The surface covered by this antibody Fv was mostly β-sheet: a strand with backbone available for pairing, a run of hydrophobic side chains and several acidic residues, bordered by a helix and loops. It belongs to a DUF211 domain-containing protein from Gammaproteobacteria.

Target sequence: MAIIRRIILDVLKPHQPKASEFAMTLADLGNEYQVHLAVIEVDENTESVQLEIKAPNINFELVQAAIIDMGASLHSIDEVDAISQSKFSQQD

Starting design: VH: EVQLVESGGGLVQPGGSLRLSCAASGFPIRKYPMNWVRQAPGKGLEWVGEIKRRIRSDTTHYAESVKGRFTISRDDSKNSLYLQMNSLKTEDTAVYYCARVGAVWSLRDDKELYESPWGQGTTVTVSS VL: DIVMTQTPLSLSVTPGQPASISCKSSQSLVHDNGITLFNWVLQKPGQSPQRLIYEASNRASGVPDRFSGSGSGTDFTLKISRVEAEDVGVYYCMQRLKGTTFGQGTKLEIK

Folding the sequences together gives this model.
């Protein structure tokens, strides 16, 4: 089964929640989520942001739902790093 | 490395037209807002206009002194920014710079995202 | 609409001495998200402009720590703790809250 280890997203968010709070909400979606966020551009009502999320196993549907719940919109998925799980893993 | 190179400057008569180019390398131009800024001989920097990043539908804004005469555009396939200048006046004589607008804020202290590189400029002279 | 006013417009400094440049904006440059949209830009003789300070107080990559920016709201200051010959040029303050506006520039010269 393939799993997602890293994504880079282009997102348009309202000014609230603040960028740091927005990032912390995404980091809380799962264990070992590392979220990096940059505000590229600000206007009267919104901020455009670049998000990078790294984790051992990213649940993209949860990430997308959280983005929507905070009033933001996902505009592009710029990078996706996926790996297959090895059949020779010690867990097997 | 991030780099911007302007070209297309030259001598043109009042009322004429000229198109400037700005070739970007080291970053995708569609992902950042871009500015044109000019500097008349012996004068300070004057903002000419901007083009927003693709996520904002490439909307453009202009200084009042050039509105209606100048048009900014972007070609993502060539990673290039353009300034079309029409109805040129002698007061448009300047060195024209393109510049990337760096990130406003970053969660991690990534100084590269804040980089706001400028090109070396291209000279436009409007005289009879 | 935002007016950026620099003082002084010219500054002549003995090497090794401090320098200070002030910039005032006609309205607050603090965005609703808490970010201050104010930069300092340096244009050295014969060179293109380069960003020196972003968000009022953060040094851009490669900028020596003798440069410091301070201020918020409408009043901003750039300080050079010890001026060196390579610091000559024209310093511009710049706002990014509503479009982009530059101050008039401050020419720094060595005495």
């Amino acid at each position: 089964m393939a799993i997602i280890r890293r994504i880079i997203l282009d997102v348009l968010k309202p000014h609230q929640p603040k960028a740091s709070e927005f990032a912390m909400t995404l980091a809380d979606l799962g264990n070992e989520y590392q979220v990096h966020l940059a505000v590229i551009e600000v206007d009267e009502n919104t901020e455009s942001v670049q998000l990078e999320i790294k984790a051992p196993n990213i649940n993209f549907e949860l990430v997308q739902a959280a983005i929507i719940d905070m009033g933001a919109s996902l505009h592009s998925i710029d990078e996706v790093d996926a790996i297959s799980q090895s059949k020779f893993s010690q867990q097997d | 490395e991030v780099q911007l190179v302007e070209s297309g400057g030259g001598l043109v008569q009042p009322g004429g037209s000229l198109r400037l180019s700005c070739a970007a390398s080291g970053f995708p131009i569609r992902k950042y807002p871009m500015n044109w800024v000019r500097q008349a001989p012996g004068k300070g920097l004057e903002w000419v206009g901007e083009i927003k990043r693709r996520i904002r539908s490439d909307t453009t804004h202009y200084a009042e002194s050039v509105k209606g005469r100048f048009t900014i555009s972007r070609d993502d396939s060539k990673n290039s920014l353009y300034l079309q200048m029409n109805s040129l006046k002698t007061e448009d004589t300047a060195v024209y710079y393109c510049a990337r607008v760096g990130a406003v804020w970053s969660l991690r202290d990534d100084k590269e995202l804040y980089e706001s590189p400028w090109g070396q400029g291209t000279t436009v002279t409007v005289s009879s | 609409d935002i007016v950026m006013t620099q003082t002084p417009l010219s500054l002549s400094v003995t090497p090794g001495q401090p320098a200070s440049i002030s910039c005032k904006s006609s309205q607050s440059l603090v965005h609703d998200n808490g970010i201050t949209l104010f930069n300092w830009v340096l244009q050295k003789p014969g060179q293109s402009p380069q960003r020196l300070i972003y968000e009022a107080s953060n040094r851009a990559s490669g900028v020596p720590d003798r440069f410091s920016g301070s201020g918020s709201g409408t009043d901003f200051t750039l300080k050079i703790s010890r001026v060196e010959a390579e610091d000559v040029g024209v310093y511009y303050c710049m706002q990014r809250l509503k479009g982009t506006t530059f101050g008039q520039g401050t020419k720094l010269e060595i005495k």

All structures and binding effects described here were computed, and none was measured. Binder residues are marked HC (heavy chain) or LC (light chain), and unmarked residues are the target's. Numbering runs sequentially along each chain and follows no antibody scheme.

At the start, CDR-H3 paired with the backbone of Leu37 and Val39, CDR-H2 brought basic side chains to Glu41 and its neighbours, CDR-H1 reached Asp10 and Asp78, and CDR-L1 lay near His15 and Val42. Each candidate was made from the best design so far, called the parent, and compared with it.

## Candidate 1: HC Lys111Asp

HC Lys111, in CDR-H3, had no steady contact with the target. With aspartate there, the modelled interface improved, and the candidate became the parent. The new side chain hydrogen-bonded to His36, probably because a short acceptor suited that histidine better than a long, positive lysine.

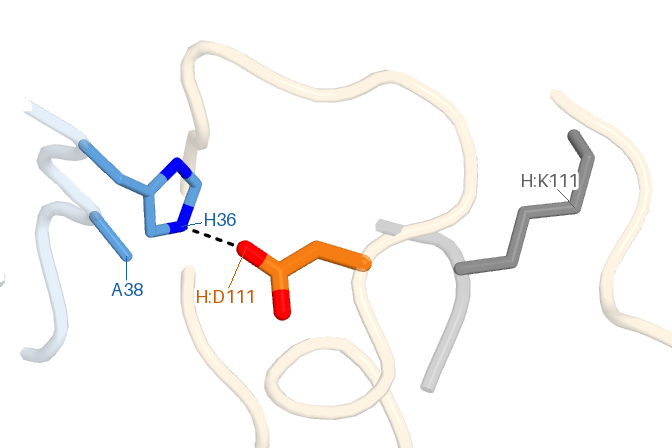
HC Lys111Asp beside His36 and Ala38, with the old side chain in gray, the new one in orange and target residues in blue. Here and below, any dashes link polar atoms that lie close in one sampled model; the discussion ignores those that don't recur across predictions.

## Candidate 2: HC Ser106Tyr

Tyrosine replaced HC Ser106, which rested against Ala38 in the paired stretch of CDR-H3. The model rated this candidate less likely to bind, and it was dropped. No reliable pose emerged, so crowding by the large ring is only a possible explanation.

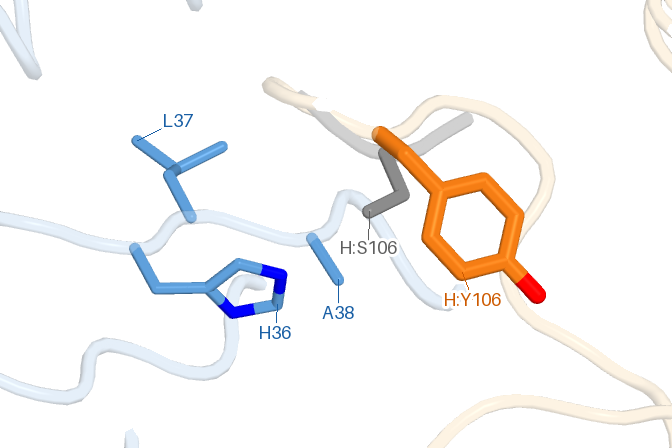
HC Ser106Tyr with His36, Leu37 and Ala38.

## Candidate 3: HC Trp105Ile

HC Trp105 in CDR-H3 covered Ala19, Ser20, Leu37 and Val39 and paired with the Val39 backbone. On mutation to isoleucine the modelled interface deteriorated, so tryptophan stayed. Isoleucine kept only the Val39 contacts, and neighbouring HC Leu107 lost Ser20 and His36. It was probably too short to bridge strand and helix.

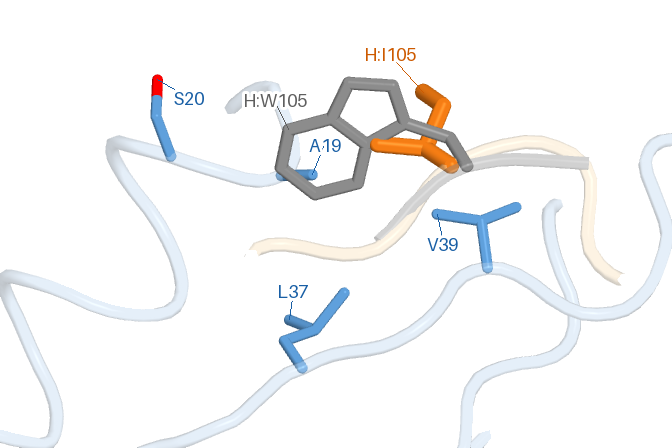
HC Trp105Ile with Ala19, Ser20, Leu37 and Val39.

## Candidate 4: HC Arg53Ser

In CDR-H2, HC Arg53 formed a salt bridge with Asp10, lay against Ile40 and Glu41, and hydrogen-bonded to Ser48. Serine made binding more likely, by the model, and was carried forward. Both its backbone and its hydroxyl bonded to Glu41, while HC Arg56 took over Ser48 and HC Tyr32 settled on Ile40. This rearrangement apparently outweighed the lost contacts, including those of HC Lys31 with Asp10 and Ser76.

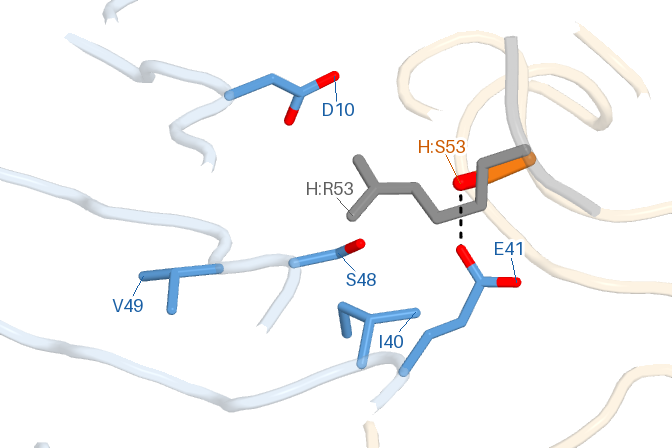
HC Arg53Ser among Asp10, Ile40, Glu41 and Ser48.

## Candidate 5: HC Trp105Tyr

Tyrosine took the place of HC Trp105, which spanned the helix at Ala19 and Ser20 and the strand at Leu37 and Val39. Predicted binding was about the same, and the parent stood. Tyrosine held Ala19, Val39 and the backbone bond. The comparison with isoleucine suggests that an aromatic ring reaching the helix was sufficient.

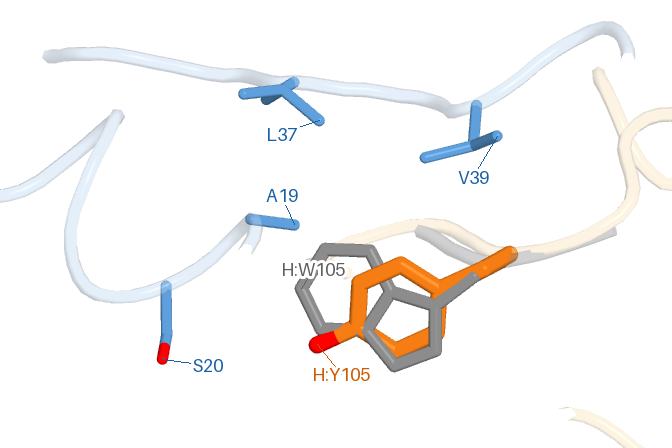
HC Trp105Tyr with Ala19, Ser20, Leu37 and Val39.

## Candidate 6: LC Ile35Tyr

LC Ile35, a CDR-L1 residue without a lasting target contact, was changed to tyrosine. The modelled interface improved, giving a new parent. The ring lay against Val39, Val42 and Glu47 and hydrogen-bonded to Glu47, while LC Asn33 shifted its packing from Glu47 to His15. Tyrosine seems well matched to a hydrophobic patch with an acidic rim.

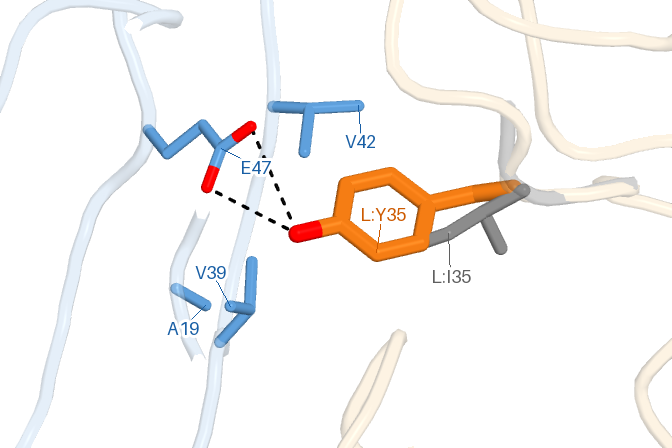
LC Ile35Tyr near Val39, Val42 and Glu47.

## Candidate 7: HC Ile55Ala and HC Ala103Pro

HC Ile55 in CDR-H2 sat against Asp10, Val11, Leu12 and His75, while HC Ala103 in CDR-H3 grazed Val39 and Ile40. With alanine and proline respectively, the design was less likely to bind in the model and was set aside. Alanine reached only His75, and proline made only glancing contacts. Lost hydrophobic packing is a plausible cause, but neither mutation was tested alone.

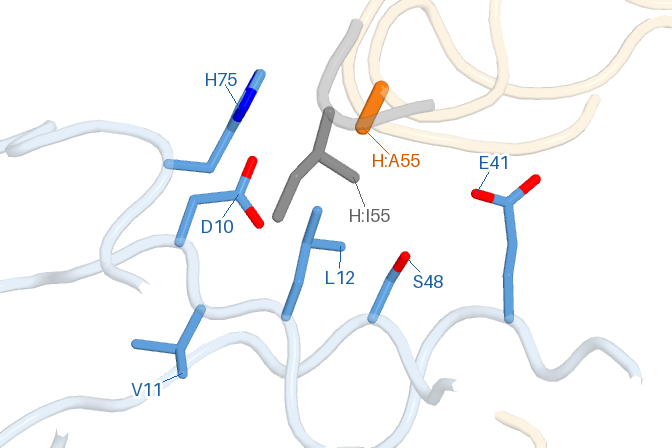
HC Ile55Ala with Asp10, Val11, Leu12 and His75.

## Candidate 8: LC His31Leu

LC His31 in CDR-L1 touched His15 and Val42 and hydrogen-bonded to the Asp43 backbone. Leucine left the prediction essentially level and was not adopted. It retained only Val42, but LC Asn33 gained a bond to His15 and LC Leu37 also met Val42, which may have compensated.

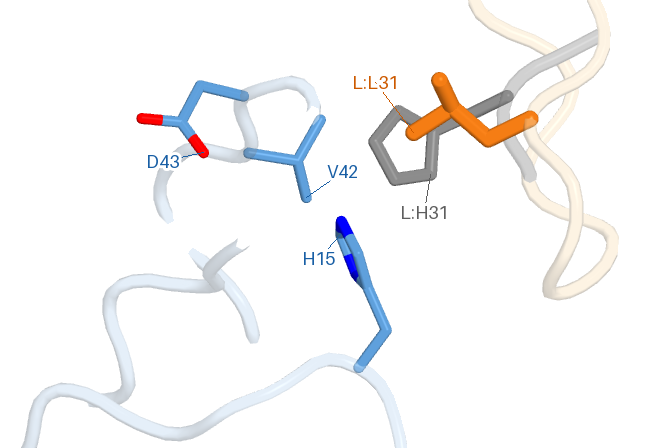
LC His31Leu beside His15, Val42 and Asp43.

## Candidate 9: HC Ser53Asn and HC Arg56Leu

Both mutations fell in CDR-H2, where HC Ser53 bonded to Glu41, and HC Arg56 formed salt bridges with Glu41 and Asp43 and hydrogen bonds with Thr46 and Ser48. The pair was about as likely to bind, by the model, and the parent was kept. Asparagine bonded to Ser48, and leucine leaned on Glu41 and Ser48. A salt bridge from HC Lys52 to Glu41 appeared, perhaps offsetting the loss of the arginine's network.

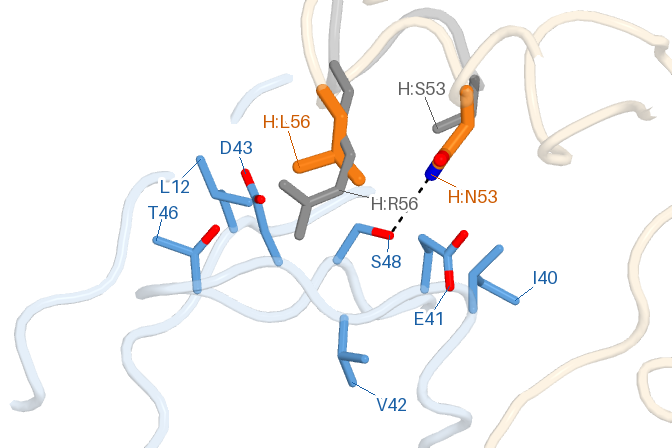
HC Arg56Leu and HC Ser53Asn with Glu41, Asp43, Thr46 and Ser48.

## Candidate 10: HC Asp111Leu and LC His31Tyr

In this parent HC Asp111 only brushed Ala38, and LC His31 engaged His15, Val42 and the Asp43 backbone. Leucine and tyrosine together made the modelled interface deteriorate, and neither was kept. Leucine found no stable partner, while tyrosine lay on Val42 and Asp43 without the His15 contact or the hydrogen bond. Either change could have been responsible.

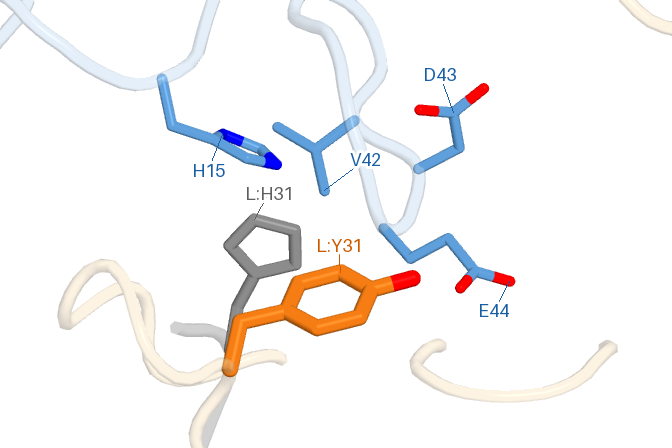
LC His31Tyr near His15, Val42, Asp43 and Glu44.

## Candidate 11: HC Pro33Ile and LC Tyr35Leu

HC Pro33 in CDR-H1 rested on Glu41, and LC Tyr35 covered Val39, Val42 and Glu47. The model judged the double mutant less likely to bind, leaving the parent in place. Isoleucine still met Glu41, but leucine had no consistent target contact. Losing the tyrosine is the likelier cause given candidate 6, although the two effects were not separated.

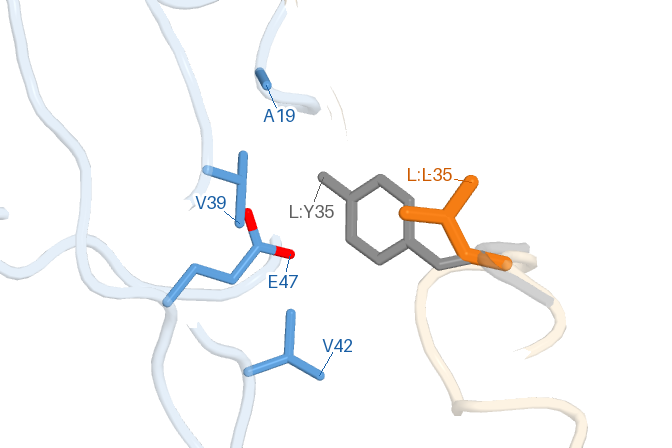
LC Tyr35Leu with Val39, Val42 and Glu47.

## Candidate 12: HC Ala103Ile

HC Ala103, in light contact with Val39 and Ile40, was enlarged to isoleucine. The modelled interface was neither better nor worse, so alanine remained. Isoleucine packed against Ile40 while HC Ser106 lost Ala38, possibly an even trade.

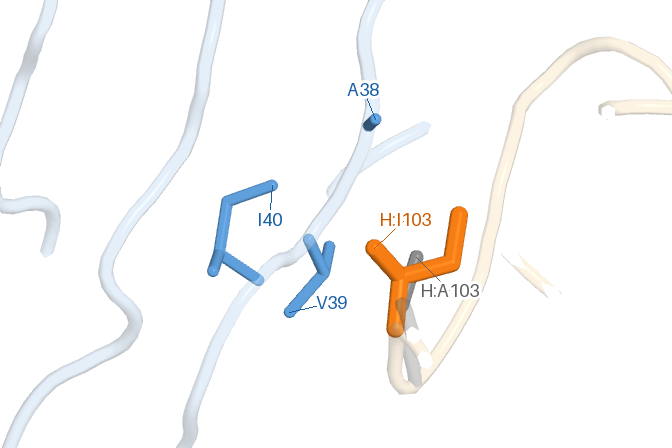
HC Ala103Ile alongside Ala38, Val39 and Ile40.

## Candidate 13: LC Asp32Ser

Serine replaced LC Asp32, a CDR-L1 residue with no persistent target partner. Predicted binding hardly moved, and the parent was retained. Serine just reached His15, suggesting a peripheral position where the charge mattered little.

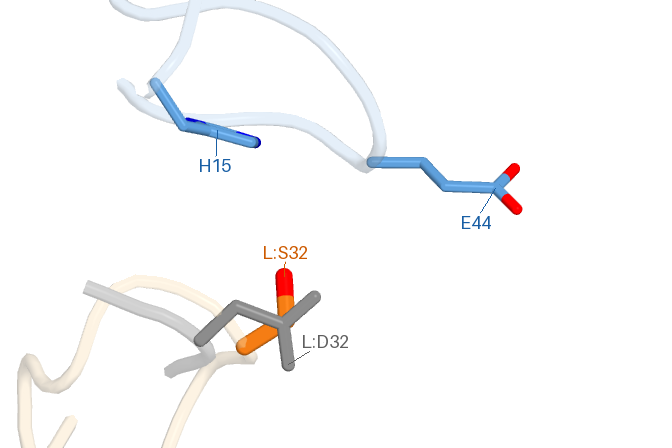
LC Asp32Ser near His15 and Glu44.

## Candidate 14: HC Lys52Phe and HC Ser106Leu

HC Lys52 in CDR-H2 skimmed Glu41, and HC Ser106 sat on Ala38. With phenylalanine and leucine in their places, the modelled interface deteriorated and the candidate was discarded. The new residues packed against the same partners, so the contacts offer no clear explanation. A nonpolar ring beside a carboxylate could be costly, as could extra bulk over Ala38.

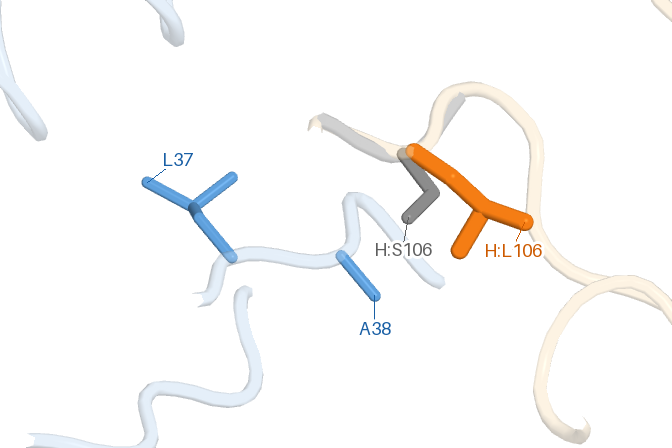
HC Ser106Leu beside Leu37 and Ala38.

## Candidate 15: LC His31Asn

Asparagine was substituted for LC His31, the partner of His15, Val42 and the Asp43 backbone. By the model, this candidate was far less likely to bind, and histidine stayed. Asparagine made only faint contact with all three, and HC Val104 also lost Val42. Since leucine had been tolerated, packing around Val42 probably mattered more here than hydrogen-bonding ability.

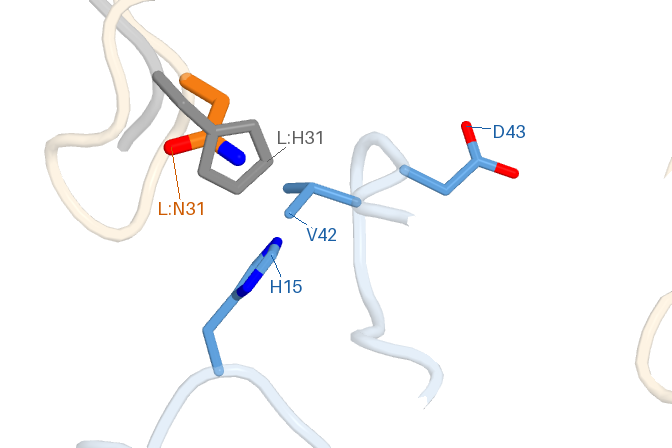
LC His31Asn with His15, Val42 and Asp43.

## Candidate 16: HC Ala103Tyr

HC Ala103, at the fringe of Val39 and Ile40, became tyrosine. The modelled interface deteriorated, and the mutation was not kept. Despite its size, the ring scarcely engaged either residue. The contacts do not explain the decline, though a position that accepted isoleucine may accommodate a long, rigid ring poorly.

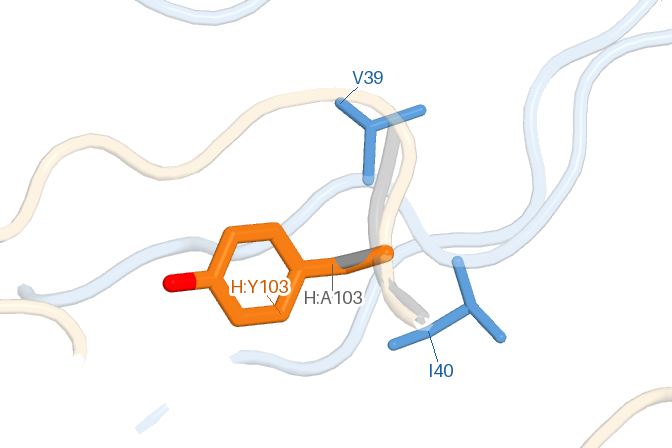
HC Ala103Tyr next to Val39 and Ile40.

## Candidate 17: HC Pro33Gly and HC Val101Gln

HC Pro33 lay against Glu41, whereas HC Val101 in CDR-H3 had no regular target contact. Glycine and glutamine together improved the modelled interface, and both entered the parent. The glycine backbone hydrogen-bonded to Glu41, which glutamine touched lightly. HC Lys52 and HC Arg56 added Glu41 contacts, and HC Lys31 bonded to Gln50. Glycine offers a backbone NH that proline lacks, which may have helped, but the gain belongs to the pair.

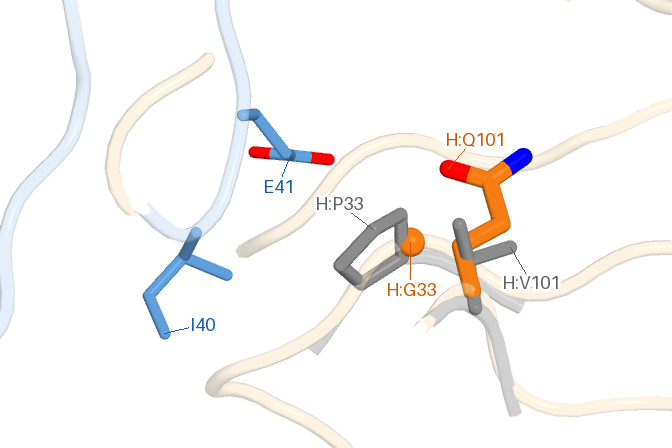
HC Pro33Gly and HC Val101Gln with Ile40 and Glu41.

## Candidate 18: HC Tyr32Phe and HC Leu107Thr

HC Tyr32 in CDR-H1 rested on Ile40. HC Leu107 in CDR-H3 touched Ser20, Ala23, His36 and Leu37 and paired with the Leu37 backbone. Changing them to phenylalanine and threonine made binding more likely in the model, and both were kept. Phenylalanine held Ile40. Threonine retained only Leu37 but added a side-chain bond to its backbone, and HC Arg108 engaged His36 and Glu52. Firmer polar contacts along the strand may explain the result, though neither mutation was isolated.

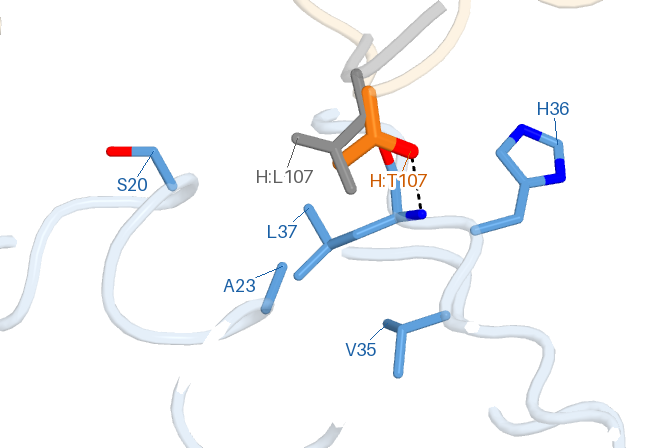
HC Leu107Thr among Ser20, Ala23, His36 and Leu37.

## The resulting design

Candidate 18 was the best overall, with a confidently predicted interface, and the model rated it far more likely to bind than the start. It carried HC Tyr32Phe, HC Pro33Gly, HC Arg53Ser, HC Val101Gln, HC Leu107Thr, HC Lys111Asp and LC Ile35Tyr.

Final design: VH: EVQLVESGGGLVQPGGSLRLSCAASGFPIRKFGMNWVRQAPGKGLEWVGEIKSRIRSDTTHYAESVKGRFTISRDDSKNSLYLQMNSLKTEDTAVYYCARQGAVWSTRDDDELYESPWGQGTTVTVSS VL: DIVMTQTPLSLSVTPGQPASISCKSSQSLVHDNGYTLFNWVLQKPGQSPQRLIYEASNRASGVPDRFSGSGSGTDFTLKISRVEAEDVGVYYCMQRLKGTTFGQGTKLEIK

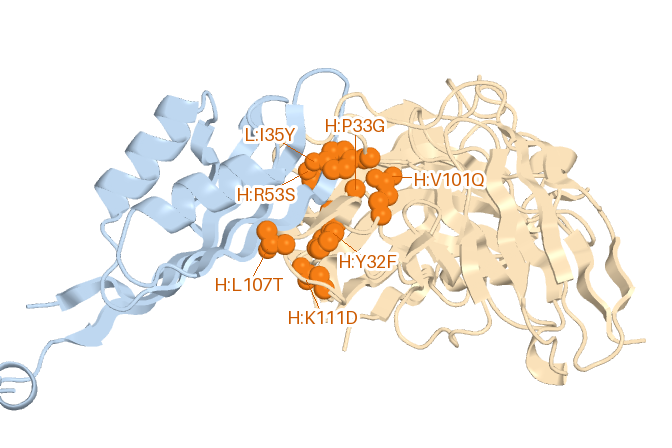
The whole final complex, with the target in pale blue, the binder in pale orange and side chains that differ from the start as orange spheres.

## What this target wants from a binder

The predictions favored a CDR-H3 whose backbone pairs with Val39 through HC Val104 and HC Trp105, and with Leu37 through HC Thr107. Along that stretch, they preferred tryptophan or tyrosine at HC 105 to reach the helix, and a small serine at HC 106 over Ala38. Nearby, His36 was met by HC Arg108 and by aspartate at HC 111, which was preferred to lysine.

Around Glu41, the best models placed small hydrogen-bond donors: serine at HC 53 and the backbone of HC Gly33, the latter tested only with HC Gln101. HC Arg56 supplied salt bridges, though it was replaceable in one paired change. HC Phe32 on Ile40 and HC Ile55 on Val11 and Leu12 provided hydrophobic cover. In the light chain, the predictions favored tyrosine at LC 35, spanning Val39, Val42 and Glu47, and histidine or leucine at LC 31 against Val42.

By the model, the mutation most clearly to avoid was asparagine at LC 31, followed by isoleucine at HC 105 and tyrosine at HC 103 or HC 106. Alanine at HC 55 and leucine at HC 106 or LC 35 also merit caution, although each was seen only alongside a second mutation.